# Side-chain replacements in a minibinder against ribosomal protein bS6

The starting design was a helical minibinder of 63 residues, modelled against the small ribosomal subunit protein bS6 from Alphaproteobacteria.

Target sequence: MSNYEHVIISRPDISSTQVEEMVKHLGEKLKPLGGKVVGTEYWGLKNLAYRIKKNRKAHYSMLQIEAPAAAIHEIERQHRINEDILRYMSIRVEEFPEGPSPIMAKREERRRRDESDRR

Starting binder sequence: QTEAERLKKLSDEAAKKGDYDKFAKYMKAYMEATGSYEGFLKVFKENPEGYLALAKKMVEDAQ

Folding the sequences together gives this model.
Amino acid sequence: MSNYEHVIISRPDISSTQVEEMVKHLGEKLKPLGGKVVGTEYWGLKNLAYRIKKNRKAHYSMLQIEAPAAAIHEIERQHRINEDILRYMSIRVEEFPEGPSPIMAKREERRRRDESDRR
Amino acid sequence: QTEAERLKKLSDEAAKKGDYDKFAKYMKAYMEATGSYEGFLKVFKENPEGYLALAKKMVEDAQ
């Protein structure tokens, strides 16, 4: 049982709601494999540094997963045949940071400022 | 001295300049050269802006 940071980039022509559903479904698939999603973040629709499968943008999602290595290998096998997933990676970490990643903290701060400015 | 030490120095210099694309390039190469990804969590804590760039480069270059 180990901790993984798992990043997925998805085709830009699916909606952010579809990405959210895909991430939720992944959590359900991990349960029978002995895994558990500890947290998720949606990083947004972002420019790629270069074209991947003819796309210039992709949805970026991060999952924090506690699972045996075999479970990670199985979900990565499923990703390889999923037409909506462009790339993915897993990094084993010793612990998950507390609180949202810096990306989410920065996005939340900007949203709050934008809402304040509209007032 | 070593390629790993050179890559680490280059990544640190890029981070100080706010050049997160170069930071990500050199830090990724450093992790590959050392075979150690312990630094990924350290980047999260010490260089939050670099964290996005590093994660982005690693997932884009995956496979």
């Amino acid at each position: 049982m180990s901790n993984y940071e798992h990043v997925i980039i998805s085709r830009p022509d699916i909606s952010s709601t579809q990405v959210e559903e895909m991430v939720k479904h992944l959590g359900e698939k991990l349960k029978p494999l002995g895994g558990k999603v500890v947290g998720t973040e949606y990083w947004g629709l972002k420019n790629l540094a270069y074209r991947i499968k003819k796309n210039r943008k992709a949805h970026y999602s991060m999952l924090q997963i506690e699972a045996p290595a075999a479970a990670i290998h199985e979900i990565e096998r499923q990703h390889r045949i999923n037409e909506d997933i462009l790339r993915y990676m897993s990094i084993r970490v010793e612990e998950f940071p507390e609180g949202p990643s810096p990306i989410m903290a920065k996005r939340e701060e900007r949203r709050r400022r934008d809402e304040s400015d509209r007032r | 001295q070593t390629e790993a030490e050179r890559l680490k120095k280059l990544s640190d210099e890029a981070a100080k300049k706010g050049d997160y694309d170069k930071f990500a390039k050199y830090m990724k190469a450093y992790m590959e050269a050392t075979g150690s990804y312990e630094g990924f969590l350290k980047v999260f804590k010490e260089n939050p802006e670099g964290y996005l760039a590093l994660a982005k480069k690693m997932v884009e270059d995956a496979q």

The binder faced the target mainly with its third and fourth helices. On helix 3, F40 lay against target strand residues E5 and I91, while L41 and F44 met the target loop around P97. Helix 4 ran from target P102 and I103, across the strands bearing W43, V7, I9 and M89, to the target loop containing L48 and Y50.

All structures and outcomes here were computed rather than measured, with each effect judged by comparing predicted interfaces. Each trial made one replacement in the template, meaning the best design up to that point.

## Trial 1: E60Y

Replacing E60 on binder helix 4 with tyrosine was predicted to be severely harmful. The glutamate had rested against target L48 and I52 and hydrogen bonded to target Y60, while its backbone bonded to target Y50 and R87. The variant could not be placed reliably on the target, so there were no new contacts to interpret. A rigid ring may fit poorly where a slender, charged side chain had been. The starting design remained the template.

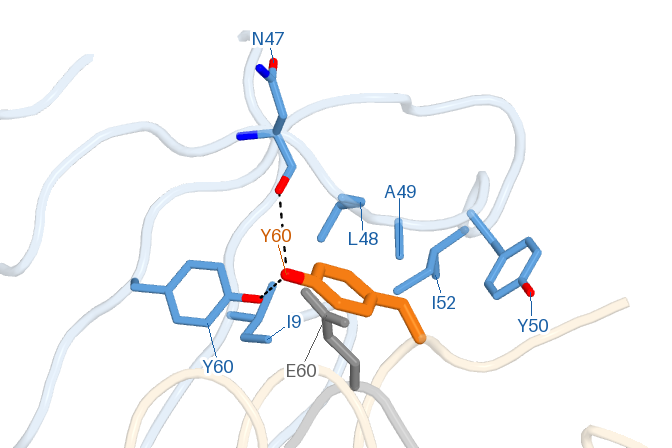
E60Y near target L48, Y50, I52 and Y60, with the old side chain in gray, the new one in orange and target residues in blue. Here and below, any dashes link polar atoms that lie close in one sampled model; the text goes by what most predictions agree on, which may be fewer bonds.

## Trial 2: F44R

The F44R replacement on helix 3 ranked higher than the template. Phenylalanine had lain against target P97, S101 and P102. Arginine kept the first two contacts and added a salt bridge to target E5 and a hydrogen bond to the backbone of target G99. Binder L41 also reached target V93, and binder Y51 reached target P102. Arginine probably suits this loop because its long stem can pack while its tip donates hydrogen bonds. F44R was carried forward.

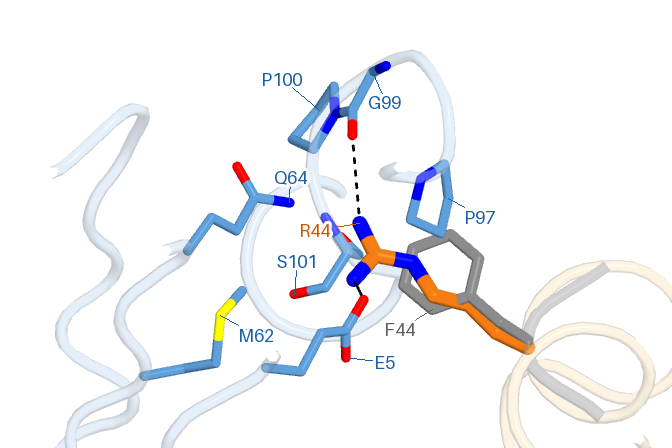
F44R beside target E5, P97, G99 and S101.

## Trial 3: L41W

L41W, also on helix 3, was predicted to be neutral. Leucine had touched target V93 and P97, whereas tryptophan touched V93 and E95. Salt bridges appeared from binder R44 to target E41 and from binder E49 to target K106, while binder Y51 lost target P102. The larger side chain seems to have rearranged contacts without a net benefit, and the template kept leucine.

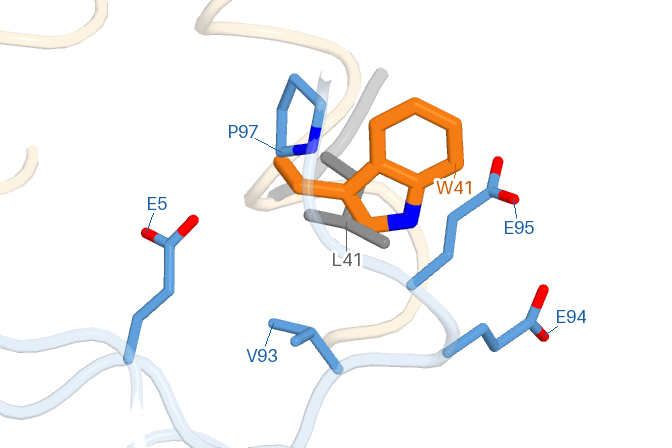
L41W with target V93, E95 and P97.

## Trial 4: D61Y

Tyrosine in place of D61, at the end of helix 4, was computed to be unfavorable. Aspartate had hydrogen bonded to target Y50, and the new ring leaned against that residue instead. The neighboring binder E60 lost a hydrogen bond to the backbone of target A49, and binder F40 and Q63 lost contact with target E5 and R87, respectively. Aromatic packing was apparently a poor exchange for the polar arrangement, so D61 stayed.

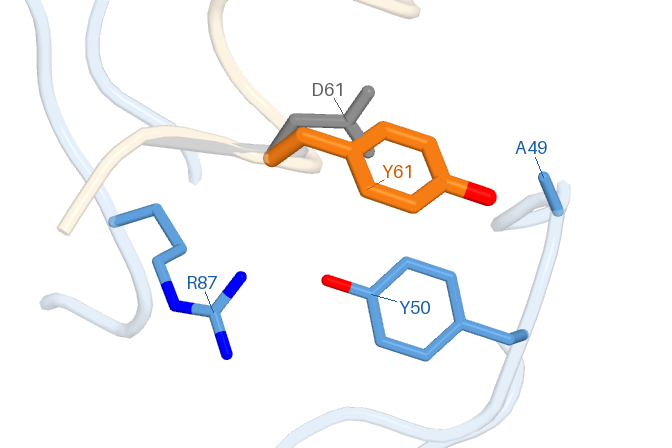
D61Y next to target A49, Y50 and R87.

## Trial 5: V59L

With V59L, the design was far less likely to bind, by the model. This helix 4 valine had nestled among target strand residues V7, I9, Y60, R87, Y88 and M89. No dependable binding arrangement emerged for leucine. Both side chains are hydrophobic, so shape is the likelier explanation: leucine reaches farther and branches at a different carbon, which a closely fitted site may not accommodate. Valine was retained.

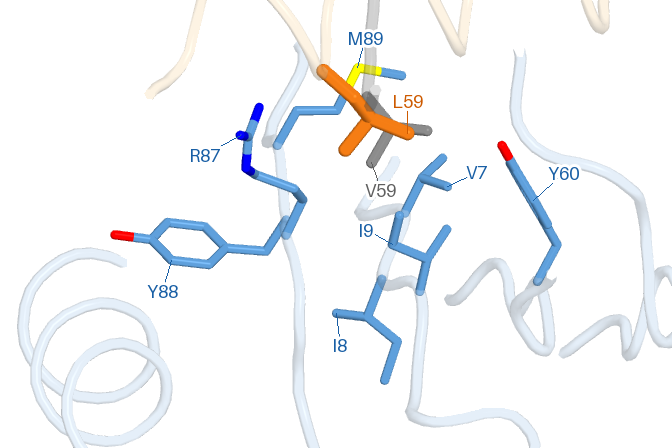
V59L among target V7, I9, Y60 and M89.

## Trial 6: E60Y

E60Y, now made in the template carrying R44, again ranked far lower. Here the glutamate had packed against target L48, I52 and Y60, with hydrogen bonds that included target Y60 and the backbone of A49. The tyrosine variant's position on the target was once more uncertain. The improvement on helix 3 evidently could not offset this change, and it was discarded.

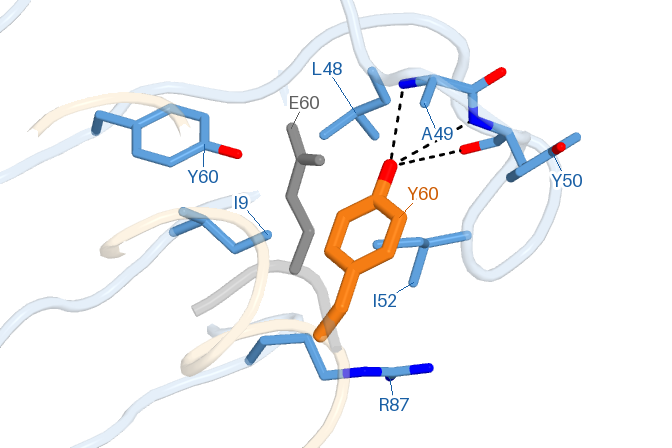
E60Y with target L48, A49, I52, Y60 and R87.

## Trial 7: E60Q

The replacement E60Q was predicted to be deleterious. Glutamine preserved the bonds from the binder backbone to target Y50 and R87, and it lay along the target loop, hydrogen bonding to the backbone of A49 and Y50. However, it neither touched nor bonded to target Y60. Since glutamine is nearly the size of glutamate, the result suggests that the negative charge, or the bond to that tyrosine, mattered. The template kept E60.

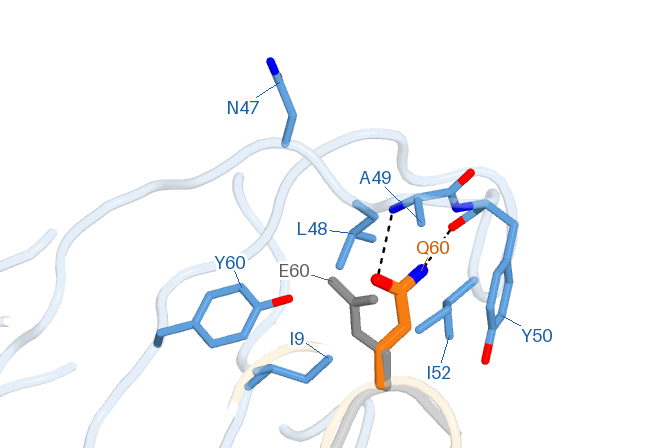
E60Q alongside target L48, A49, Y50 and Y60.

## Trial 8: F40Y

Adding a hydroxyl on helix 3 through F40Y was predicted to be helpful. The ring still lay against target E5 and I91, and it now hydrogen bonded to E5. Meanwhile, binder R44 gave up its salt bridge to target E5, and binder E60 lost its bond to target A49. Tyrosine plausibly suits a spot where a hydrophobic side chain adjoins a carboxylate, since it can interact with both. F40Y joined F44R in the template.

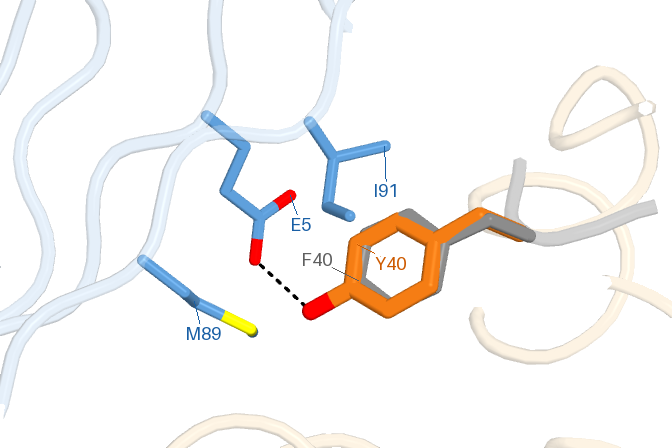
F40Y against target E5, M89 and I91.

## Trial 9: V59A

V59A ranked lower than the template. Alanine still reached target V7 and I9 but lost valine's contacts with target Y60, R87, Y88 and M89. Gains elsewhere, including the return of the salt bridge between binder R44 and target E5, did not compensate. A lone methyl group probably left the site underfilled, and the replacement was dropped.

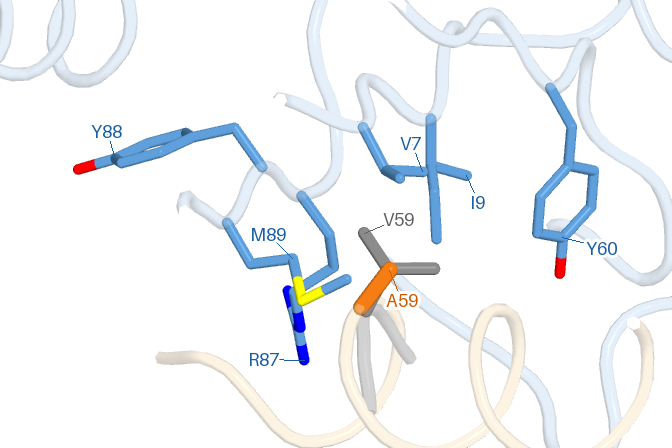
V59A amid target V7, I9, Y60, R87, Y88 and M89.

## Trial 10: V59F

Phenylalanine at binder position 59 was computed to be strongly unfavorable. Whereas valine had sat closely against the target strands, V59F yielded no trustworthy model of the complex. Together with the leucine and alanine results, this suggests a site of limited volume, where too much side chain costs more than too little. V59 remained in place.

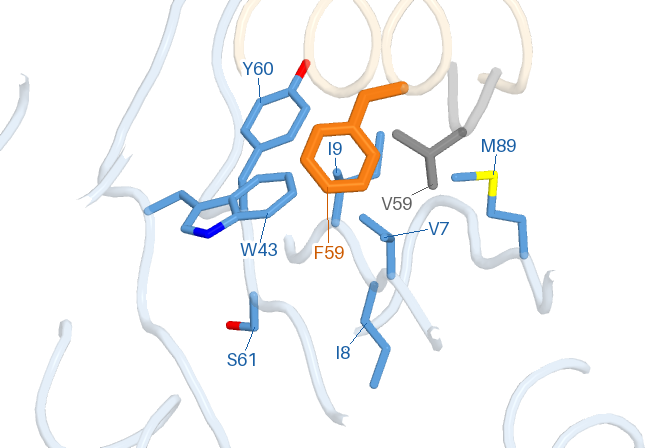
V59F, laid onto the earlier design's pose, near target V7, I9, W43, Y60 and M89.

## Trial 11: A62K

A62K, in the loop after helix 4, was predicted to be harmless but brought no gain. Lysine kept alanine's backbone hydrogen bond to target R87 and added contact with target M89. Binder L52 picked up target K46, while binder E60 stopped packing against target Y60. A position that bonds through its backbone may depend little on its side chain. The template was unchanged.

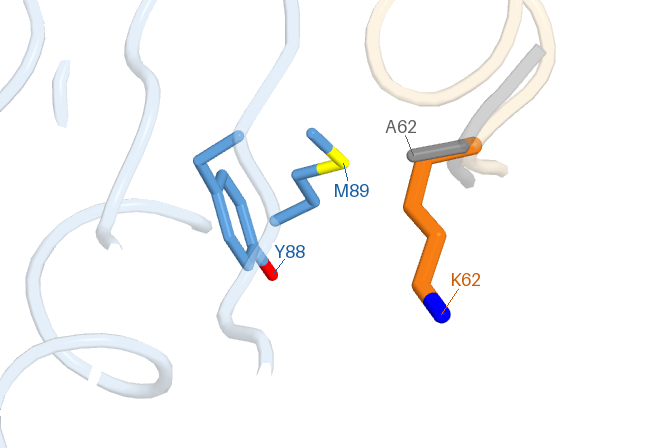
A62K beside target Y88 and M89.

## Trial 12: K56R

By the model, K56R on helix 4 made the design less likely to bind. Lysine had hydrogen bonded to the backbone of target N47 and had both touched and bonded to target Y60. Arginine kept the N47 bond and the Y60 packing and added contact with target K46, but the hydrogen bond to Y60 disappeared. Its broad, flat tip may be unable to serve both partners, despite having the same charge. Lysine was kept.

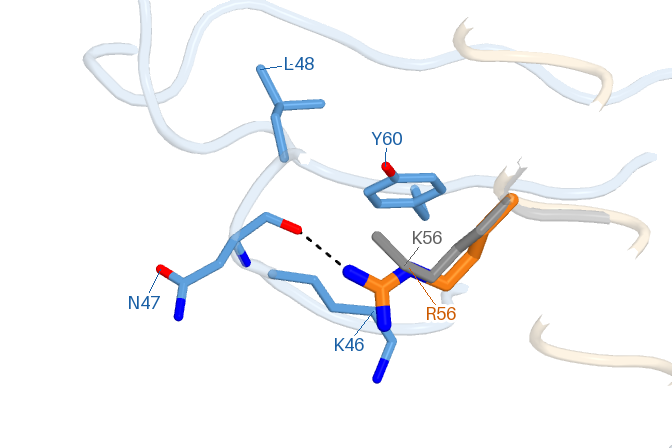
K56R near target K46, N47 and Y60.

## Trial 13: E60V

E60V was predicted to be highly deleterious. Valine touched target Y50 and I52 and retained its backbone bonds to target Y50 and R87, but it lost target L48 and Y60 altogether. Other hydrogen bonds also vanished: from binder K56 to target Y60, and from the backbones of binder D61 and A62 to target Y50 and R87, respectively. The glutamate thus appeared to support a polar network that a short, nonpolar side chain could not maintain. The replacement was not adopted.

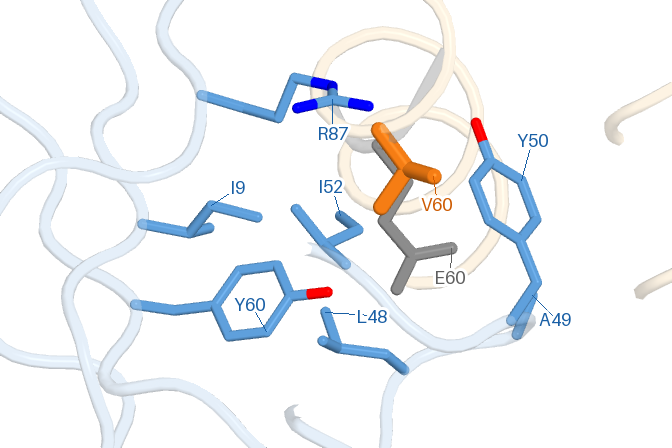
E60V among target L48, Y50, I52, Y60 and R87.

## Trial 14: E60R

Reversing the charge with E60R gave a design that ranked far below the template. Of the glutamate's contacts, arginine retained only packing against target Y50. Binder K56 again lost its bond to target Y60, and the binder D61 backbone lost its bond to target Y50. A long, positive side chain is probably ill suited to a site near binder K56 and target R87. E60 stayed in the template.

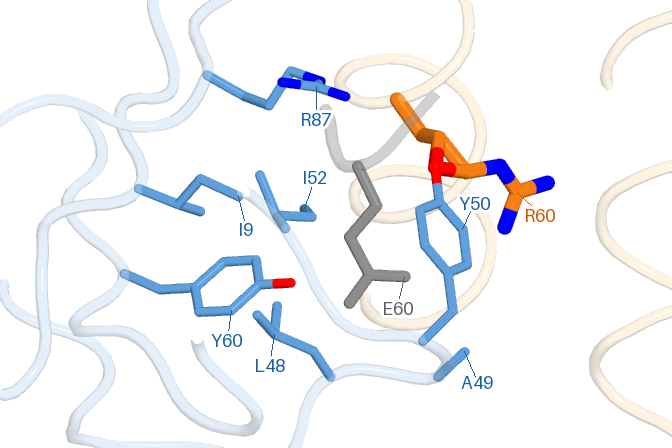
E60R with target Y50, Y60 and R87.

## Trial 15: R44F

R44F, which restored the original residue, was computed to be unfavorable. Phenylalanine touched target P97, S101 and P102 just as arginine had, but it could not reproduce the hydrogen bonds to the backbone of target G99 and P100. Because R44 had no salt bridge to target E5 in this template, the comparison points to those backbone bonds as a likely source of its advantage. Arginine was retained.

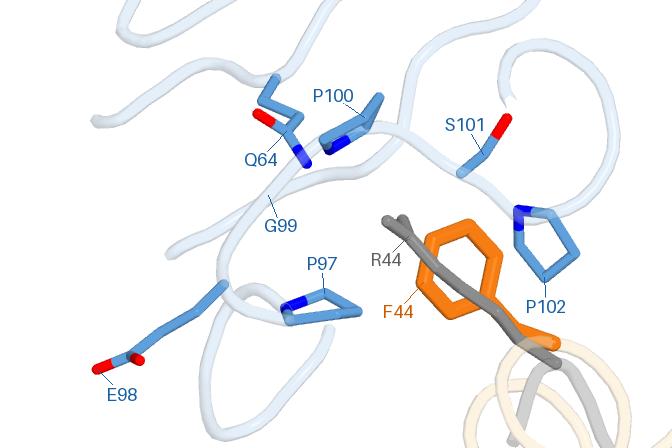
R44F along target P97, G99, P100, S101 and P102.

## Trial 16: R44L

Leucine at the same position, R44L, was predicted to be harmful. It reached only target P97 and made no hydrogen bonds to the loop. Binder L41 also lost target P97, and binder E60 no longer packed against target Y60. Neither an aromatic nor an aliphatic residue had matched arginine, consistent with a loop that favors a hydrogen bond donor. The template kept R44.

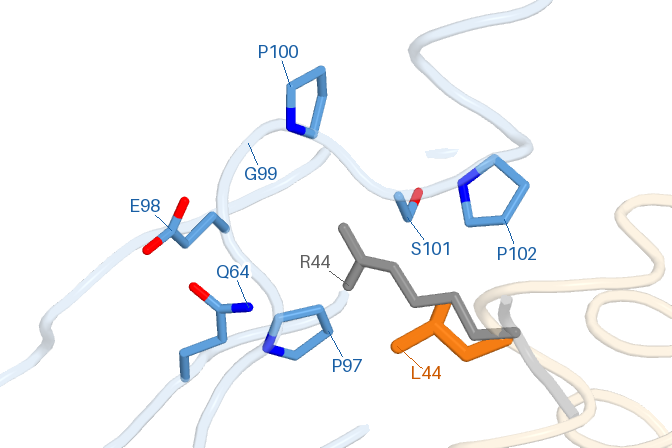
R44L near target P97, G99, P100 and S101.

## Trial 17: Y51F

Removing a hydroxyl on helix 4 through Y51F was predicted to be beneficial. The ring kept its contacts with target W43, P102 and I103 and gave up its hydrogen bond to target E5. Binder L52 gained target K46, while binder Y37 lost target I91. These contacts do not readily explain the gain, although the hydroxyl may have been dispensable once binder Y40 also bonded to E5. The template became F40Y+F44R+Y51F.

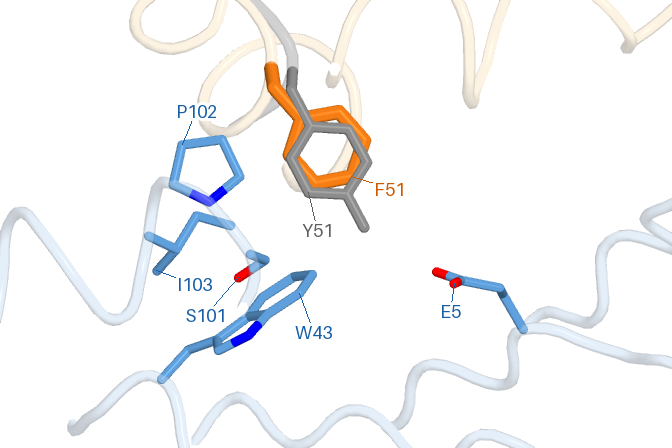
Y51F beside target E5, W43, P102 and I103.

## Trial 18: L52I

With L52I on helix 4, the design was more likely to bind, by the model. Leucine had touched target K46 and I103, whereas isoleucine lay against the helical target residues P102, I103 and K106. Binder F51 lost target W43 and I103, and binder K56 lost its hydrogen bond to target Y60. Branching nearer the backbone may have fitted the target helix well enough to outweigh these losses. L52I was carried forward.

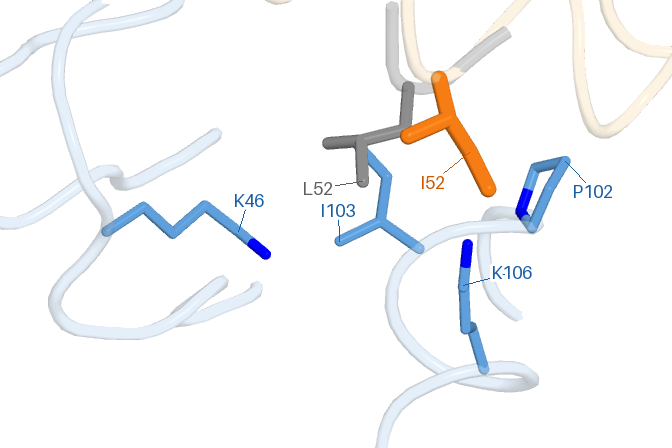
L52I with target K46, P102, I103 and K106.

## The design with F40Y+F44R+Y51F+L52I

The best design overall carried F40Y+F44R+Y51F+L52I. It ranked far higher than the starting design, and its interface was predicted with confidence.

Final binder sequence: QTEAERLKKLSDEAAKKGDYDKFAKYMKAYMEATGSYEGYLKVRKENPEGFIALAKKMVEDAQ

Some contacts had shifted along the way. Binder Y40 now rested on target M89 and I91 without its hydrogen bond to E5, and F51 touched only target P102. Binder Y37 had regained target I91, and E49 formed a salt bridge with target K106. Explanations that rest on a single modelled bond therefore deserve caution.

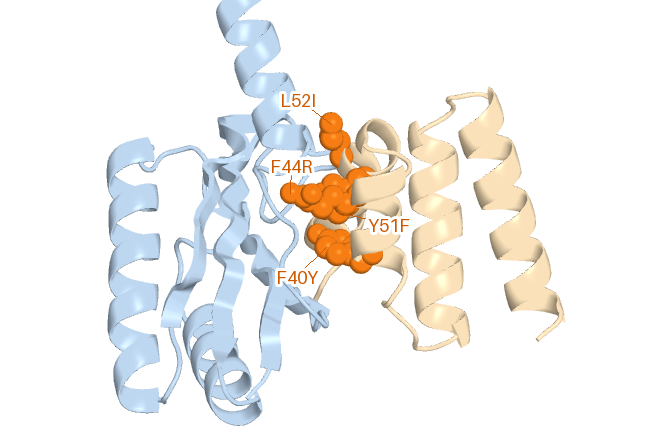
The whole final complex, with the target in pale blue, the binder in pale orange and the side chains of F40Y+F44R+Y51F+L52I as orange spheres.

## What this target wants from a binder

The predictions favored a closely fitted core at binder positions 59 and 60. Valine suited position 59, against the target strands around V7, I9 and M89, where alanine seemed too small and leucine and phenylalanine much too bulky. Position 60 favored glutamate, linking target Y60 with the loop around A49. Glutamine ranked lower there, and valine, arginine and tyrosine far lower. On either side, the predictions preferred lysine to arginine at binder position 56 and aspartate to tyrosine at 61.

The predicted gains lay toward the other end of the interface. They favored tyrosine at binder position 40 beside target I91, arginine at 44 to bond with the backbone of target G99 and P100, and hydrophobic phenylalanine and isoleucine at 51 and 52 against target P102. Binder positions 41 and 62 each tolerated the larger residue tried, without benefit. By these predictions, a binder should avoid a purely hydrophobic residue at 44, a change of size at 59 and loss of the carboxylate at 60.